The target is ATP synthase subunit delta, from the Bacteroidota/Chlorobiota group; the sequence shown may be one domain of it.

Target sequence: MRVTLLAKRYAQALFDLALETNVLEKVANDMMLVEEVVDSSKDLRLLLNNPVIDPYKKLNVLKKIFQGKIEDLSLKFLLLITRKGREKYIRYISKAFNKIYKEHKNIVDVTLTTAYKTDKAVKDSILKMLTTITDKNIDLEEVVDDGLIGGYLINLEDYQYDASVKTQLKRLRKQFSDNLYIKKY

Starting binder, a 64-residue minibinder: DPLTEGERANIRLLARLVKRIMKADGAEEVDEDELFNIARDLLMVLGDPFNVETAWEIVREVLQ

Predicted structure:
């Protein structure tokens, strides 16, 4: 079984229970902390990935790190998956949980690529335009790419938009053309 | 000693979590030996190693 598929299934199990028991927001914060701690500690990753290390030692380390710092459900989940020999997947499970959580909260990641650093007025205009395209809550990341000659490039999930001045003028002209057609009626 | 209502609720919650995890691993059927081992693991996670028989009954109810 692929690690990503297994991690998603484990994360979904925790997500569904956290939602049913009304602790989802706290568990989501906990999974972000778990991801950060595991990503930042090579020693913890080595311990979790080592099949020779006594499972009780792994349980005690996880308690030492997280007890009193995360919700009881979150801690017990980590201990249970460690008892099942799935502790090496903790990093992937926390990442999958955060993806499931973002989908539940209707958050979409959007990348704005520009040739030059934009001002706040331009950013606000782009955000307003994006709200006409999607109902989702927008998490906007700005990227400056010196290789762009001019205008804006927007990546939203599977789509890429050319938001250049030329393209916007073309769309505006089409909009005016459509209105003139309707008026003939 | 008998389990408190709070301890029973915790075992039931963790048994529900185990059920979801087992489905994720592709396990569909659980025999009595597996139920016993699950109950023991839950009590070890909870820090209450003494009430295996009662935990076993709760685990059976949730998983079957």
């Amino acid at each position: 079984m692929r690690v990503t598929l297994l991690a998603k299934r484990y994360a979904q199990a925790l997500f569904d229970l956290a939602l049913e028991t009304n602790v989802l927001e706290k568990v989501a914060n906990d999974m972000m902390l778990v991801e950060e701690v595991v990503d930042s500690s090579k020693d913890l990753r080595l311990l979790l990935n080592n099949p020779v290390i006594d499972p009780y030692k792994k349980l005690n380390v996880l308690k030492k790190i997280f007890q009193g710092k995360i919700e009881d459900l979150s801690l017990k989940f980590l201990l249970l998956i460690t008892r099942k020999g799935r502790e090496k997947y903790i990093r992937y499970i926390s990442k999958a949980f955060n993806k499931i959580y973002k989908e539940h909260k209707n958050i979409v990641d959007v990348t704005l690529t520009t040739a030059y650093k934009t001002d706040k007025a331009v950013k606000d205009s782009i955000l307003k335009m994006l709200t006409t395209i999607t109902d989702k809550n927008i998490d906007l990341e700005e990227v400056v790419d010196d290789g762009l000659i001019g205008g804006y490039l927007i990546n939203l999930e599977d789509y890429q938009y050319d938001a250049s001045v030329k393209t916007q003028l073309k769309r505006l002209r089409k909009q005016f053309s459509d209105n003139l057609y309707i008026k003939k009626y | 000693d008998p389990l408190t209502e709070g301890e029973r609720a915790n075992i039931r919650l963790l048994a529900r979590l185990v059920k979801r995890i087992m489905k994720a691993d592709g396990a569909e059927e659980v025999d009595e030996d597996e139920l016993f081992n699950i109950a023991r693991d839950l009590l070890m996670v909870l820090g209450d190693p003494f009430n295996v028989e009662t935990a076993w009954e709760i685990v059976r109810e949730v998983l079957q």

Every structure and every binding outcome described here was computed by a model that scored the interface; nothing was measured in a laboratory.

The first variant carried Leu14Lys, a change in the binder's first helix. It was predicted to bind more weakly than the starting design. In that design, the binder's Leu14 lay against Lys76 of the target, touching the carbon-rich part of that long side chain. With lysine in its place, the model no longer settled on a placement it was confident in, so there were no new contacts to read. A likely reason is charge: the change set a second positive group near one the target already had. The starting design remained the best design so far.

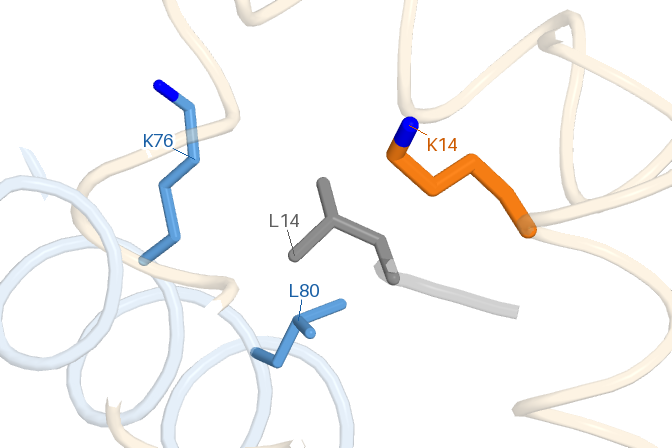
Leu14Lys, with the variant laid onto the earlier design's pose, near target residues Lys76 and Leu80; the old side chain is gray, the new one orange and the target's residues blue. The close-ups each come from a single predicted structure, whose polar contacts are dashed; the text counts only contacts that most of the models share.

Next came Leu17Ala, one helical turn further along the same helix. This change, too, was expected to hurt binding. The binder's Leu17 had been resting on three nonpolar target residues: Leu17 (the same number, but on the other chain), Phe77 and Leu80. The alanine variant gave no reliable pose. Alanine is nonpolar as well but much smaller, so it probably could not cover the same greasy surface. The starting design was kept.

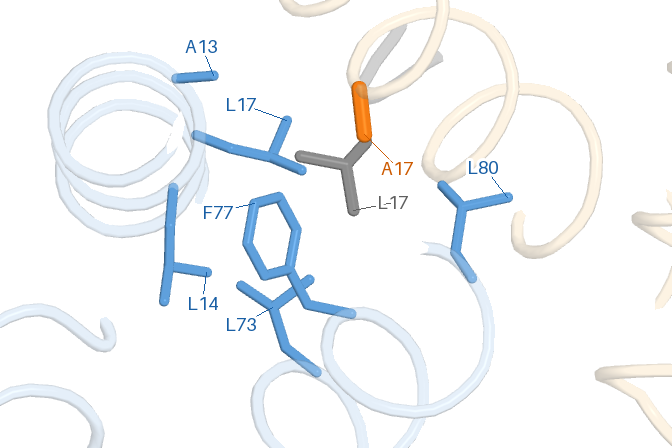
Leu17Ala in the binder's first helix, near target residues Leu17, Phe77 and Leu80.

Ile21Ala made a similar cut in size another turn along the first helix. The variant was predicted to bind much more weakly. Ile21 had touched the target's Tyr10, Phe77 and Lys84, a mostly aromatic patch with a charged residue at its edge. Once it was trimmed to alanine, the predicted complex lost its confident arrangement. The loss of nonpolar bulk against two aromatic rings is a reasonable explanation. The change was not carried forward.

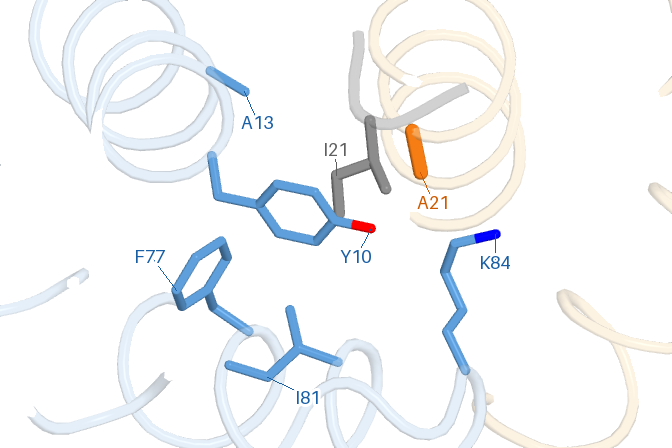
Ile21Ala, with the variant laid onto the earlier design's pose, near target residues Tyr10, Phe77 and Lys84.

Asp25Phe replaced a small acid near the end of the first helix with a large aromatic residue. Binding was predicted to be far weaker. Asp25 had been doing several jobs at once: it formed a hydrogen bond with the target's Tyr10, packed against that same residue, and made salt bridges with Lys84 and Arg86. No trustworthy pose emerged for the phenylalanine variant. Phenylalanine has no charge to offer two positive residues, which probably accounts for much of the loss. The starting sequence still stood.

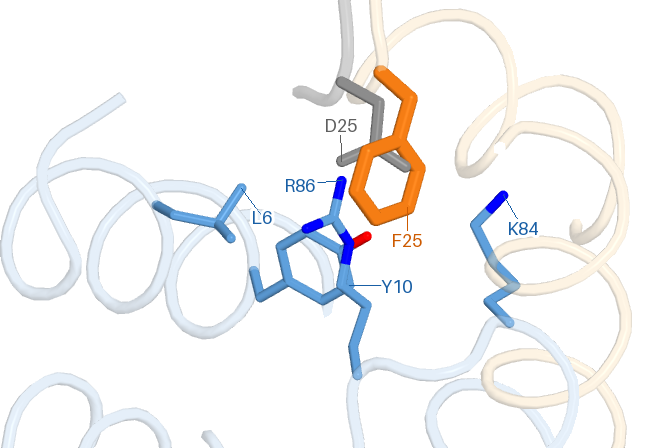
Asp25Phe, with the variant laid onto the earlier design's pose, near target residues Tyr10, Lys84 and Arg86.

Leu17Glu returned to position 17, this time keeping a fairly long side chain but adding a negative charge. It was expected to hurt binding badly, a larger predicted loss than alanine had caused at the same place. The leucine's partners were again the target's Leu17, Phe77 and Leu80, and the model could not place the glutamate variant with confidence. The inference is that a charged group is poorly suited to a nonpolar surface, where it has to give up water and gains little in return. The starting design was retained.

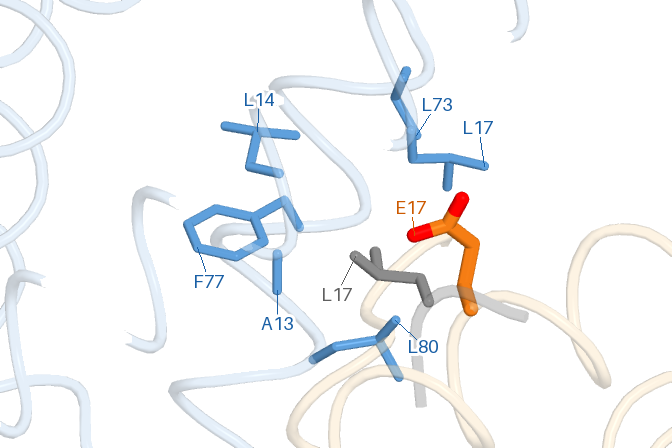
Leu17Glu, with the variant laid onto the earlier design's pose, near target residues Leu17, Phe77 and Leu80.

Leu13Gln exchanged a nonpolar residue of the first helix for a polar, uncharged one. This variant was predicted to bind much more tightly, and it became the best design so far. Leu13 had packed against the target's Leu17; Gln13 instead packed against Leu73 and formed a hydrogen bond with Lys76. The whole pose also shifted. The binder's Asn10 gained a hydrogen bond with Lys76, and its Leu17 now reached Leu73 and Lys76. Elsewhere, Arg20 lost its contact with Ala13, Val45 lost its contact with Lys76, and Arg40 no longer sat close to the like-charged Arg83. Glutamine's ability to hydrogen-bond beside a lysine may have contributed, but with so much moving together, the gain cannot be assigned to one contact.

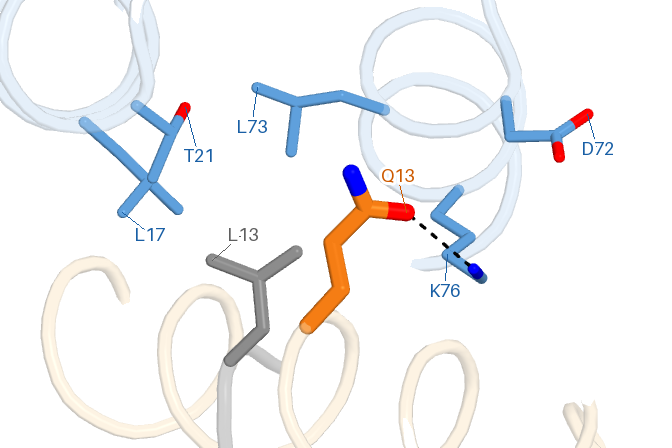
Leu13Gln in the binder's first helix, near target residues Leu17, Leu73 and Lys76.

With Gln13 in place, Leu17Ala was tried again. It was predicted to bind far more weakly than its new parent, a bigger drop than the same change had brought in the starting design. The binder's Leu17 now had more to lose, since it touched the target's Leu17, Leu73, Lys76, Phe77 and Leu80. As before, the alanine version produced no confident pose. The small side chain probably left too much of that broad, mainly nonpolar contact unfilled. Leu17 stayed.

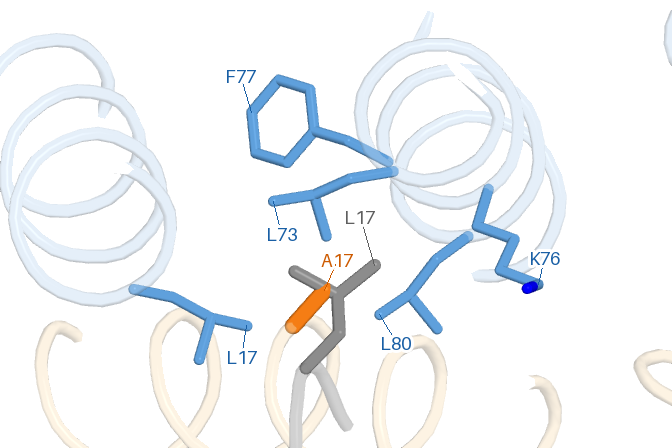
Leu17Ala in the Gln13 design, with the variant laid onto the earlier design's pose, near target residues Leu17, Leu73, Phe77 and Leu80.

Leu35Ala moved to the second helix, to a residue with no steady contact with the target. Even so, the change was expected to hurt binding severely. The modelled pose became unreliable, and the contacts cannot say why, because there were none to lose. One possibility is that Leu35 helps hold the binder's own helices together, as large nonpolar residues often do, and that alanine is too small for the task. The Gln13 design remained in the lead.

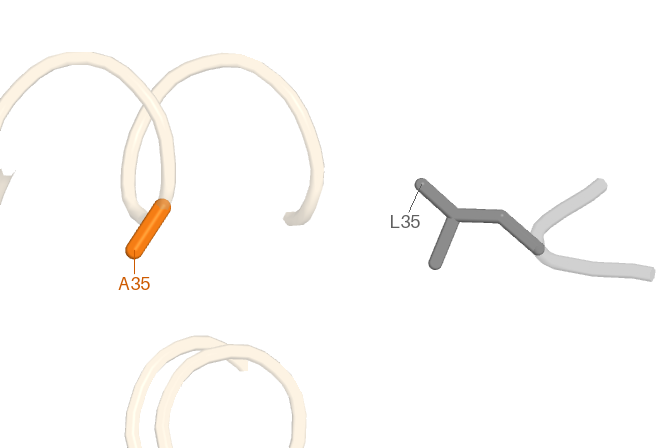
Leu35Ala in the binder's second helix, with the variant laid onto the earlier design's pose; no target residue is close enough to be drawn.

Val18Met put a longer, more flexible nonpolar side chain into the first helix. The predicted result was much weaker binding. Val18 had made a single contact, with the target's Leu80, and the methionine variant found no dependable placement. Since both residues are nonpolar, polarity does not explain the drop; the extra length may simply have been hard to fit. Valine was kept.

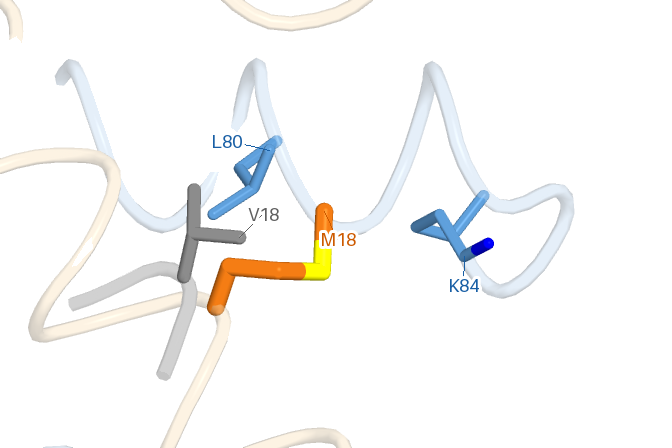
Val18Met in the binder's first helix, near target residues Leu80 and Lys84.

Ala24Gly removed just one methyl group, near the end of the first helix. The variant was nevertheless predicted to bind far more weakly. Ala24 had packed against the target's Arg9 and Tyr10, and its backbone had formed a hydrogen bond with Arg9. With glycine, the model lost confidence in the pose. Glycine offers no side chain to pack and makes a helix more flexible, and either effect could have contributed. The change was dropped.

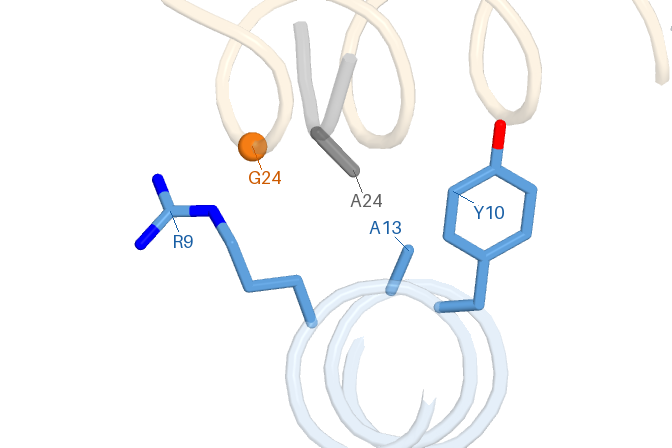
Ala24Gly in the binder's first helix, near target residues Arg9 and Tyr10.

Asp25Glu was a gentler test of position 25, since it kept the negative charge and added only one carbon to the side chain. It was still expected to hurt binding greatly. Asp25 had kept its hydrogen bond and packing with Tyr10 and its salt bridges with Lys84 and Arg86, yet the glutamate version had no confident pose. Charge alone therefore seems not to be enough here, and the shorter acid may suit the available space better. Aspartate remained.

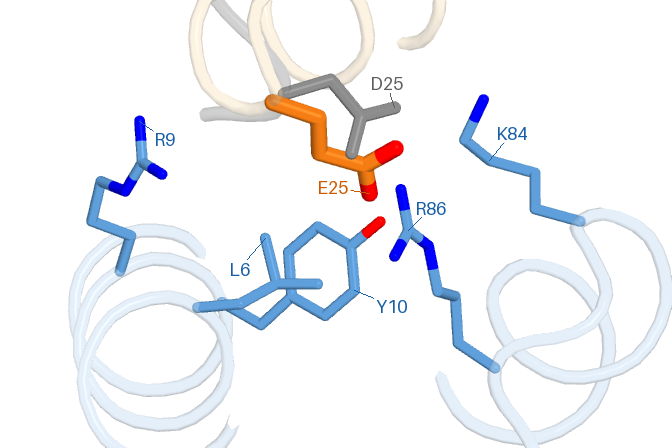
Asp25Glu, with the variant laid onto the earlier design's pose, near target residues Tyr10, Lys84 and Arg86.

Ile21Glu placed an acid where isoleucine had touched the target's Tyr10, Phe77, Leu80 and Lys84. Much weaker binding was predicted. One might have hoped for a salt bridge with Lys84, but no stable arrangement was modelled that could show one. The other three neighbors are largely nonpolar or aromatic, so a charge was probably a poor exchange for isoleucine's greasy surface. The Gln13 design was left unchanged.

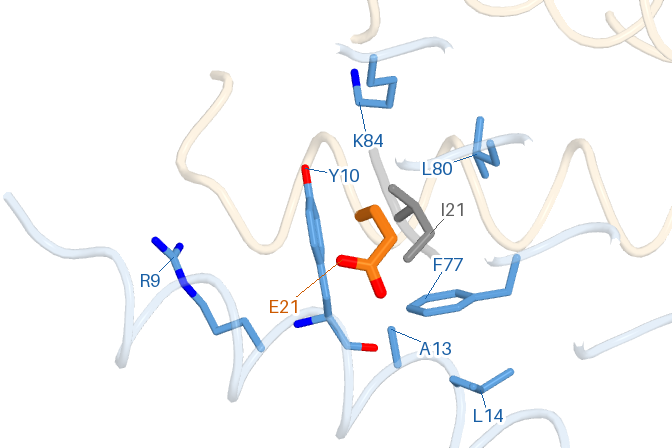
Ile21Glu, with the variant laid onto the earlier design's pose, near target residues Tyr10, Phe77, Leu80 and Lys84.

Gly47Ala altered the loop that follows the second helix, adding a single methyl group. This variant was predicted to bind more tightly, a plain gain rather than a large one, and it became the best design so far, now carrying both Gln13 and Ala47. The contacts do not explain the result: residue 47 only grazed the target's Lys63, both before and after. Alanine is less flexible than glycine, so a steadier loop is one possible reason.

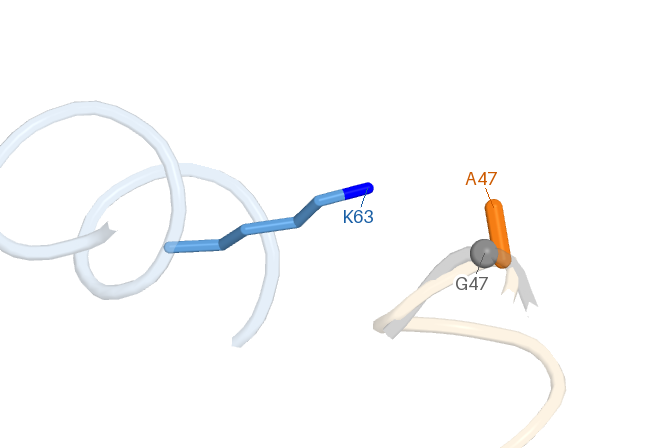
Gly47Ala in the loop after the binder's second helix, near target residue Lys63.

Gln13Leu restored the original leucine at position 13 while keeping Ala47. Its predicted binding was about the same as that of its parent, so Gln13 was kept. Leucine packed against the target's Leu17 and Leu73, but the hydrogen bond from Gln13 to Lys76 was gone, as was the one from the backbone of Asn10 to the same lysine. Added nonpolar contact may have offset the lost polar ones. The near tie also tempers the earlier lesson: the large gain first seen with glutamine did not reappear as a loss when it was removed from this later design.

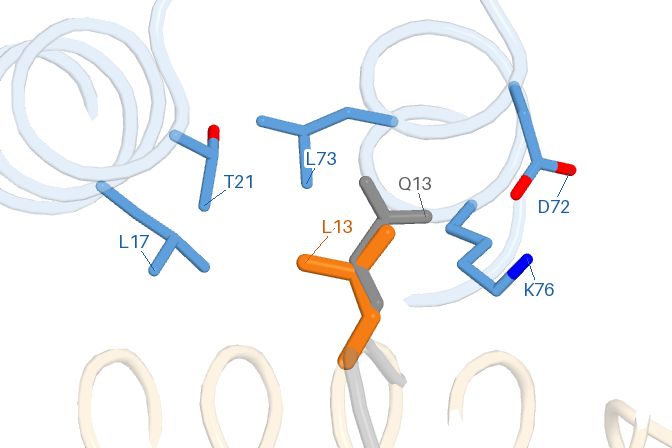
Gln13Leu in the design carrying Ala47, near target residues Leu17, Leu73 and Lys76.

Ala24Gly was then repeated in the design with Gln13 and Ala47. Again it was predicted to bind far more weakly. Ala24 was packing against Arg9 and Tyr10 of the target, and with glycine the confident pose disappeared once more. The repeat agrees with the earlier inference that even this one methyl group matters, whether for packing or for a firm helix. Alanine was retained.

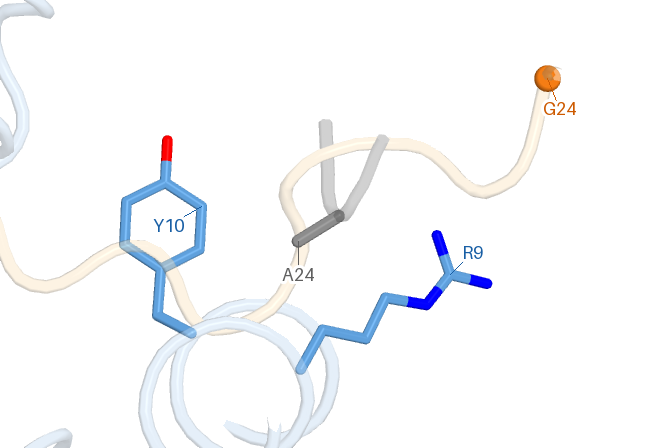
Ala24Gly in the design carrying Gln13 and Ala47, with the variant laid onto the earlier design's pose, near target residues Arg9 and Tyr10.

The overall best was therefore the starting design with two changes, Leu13Gln and Gly47Ala, predicted to bind much more tightly than the start.

Final binder: DPLTEGERANIRQLARLVKRIMKADGAEEVDEDELFNIARDLLMVLADPFNVETAWEIVREVLQ

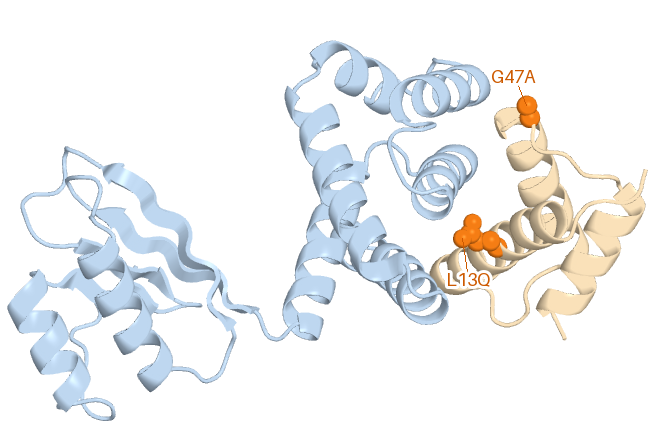
The whole final complex, with the target in pale blue, the binder in pale orange, and the side chains that differ from the start, at positions 13 and 47, as orange spheres.

For this target, the predictions favor a first helix with a nonpolar face. Position 17 needs a large nonpolar side chain to cover the target's Leu17, Leu73, Phe77 and Leu80; both alanine and glutamate were expected to hurt there. Position 21 calls for similar bulk against Tyr10 and Phe77, and position 18 favored valine over the longer methionine. Position 14 should stay nonpolar rather than bring a positive charge to Lys76.

Near the end of that helix, small and exact residues were favored. Alanine at 24 was preferred to glycine in both designs tested, and aspartate at 25 to either phenylalanine or glutamate, so that site seems to want a short acid facing Tyr10, Lys84 and Arg86. The final model also shows Arg16 and Arg20 paired with the target's Glu20, and Asp41 with Arg83; these pairings match opposite charges but were never tested by a change.

Position 13 is less settled. Glutamine gave a large predicted gain at first, yet leucine did about as well once Ala47 was present, so either seems acceptable. Alanine at 47 was favored for reasons the contacts do not reveal. Leu35 is a reminder that a residue without a steady target contact can still matter. What to avoid, on these predictions, is trimming the nonpolar side chains at 17 and 21, placing acids among them, or loosening the helix at 24.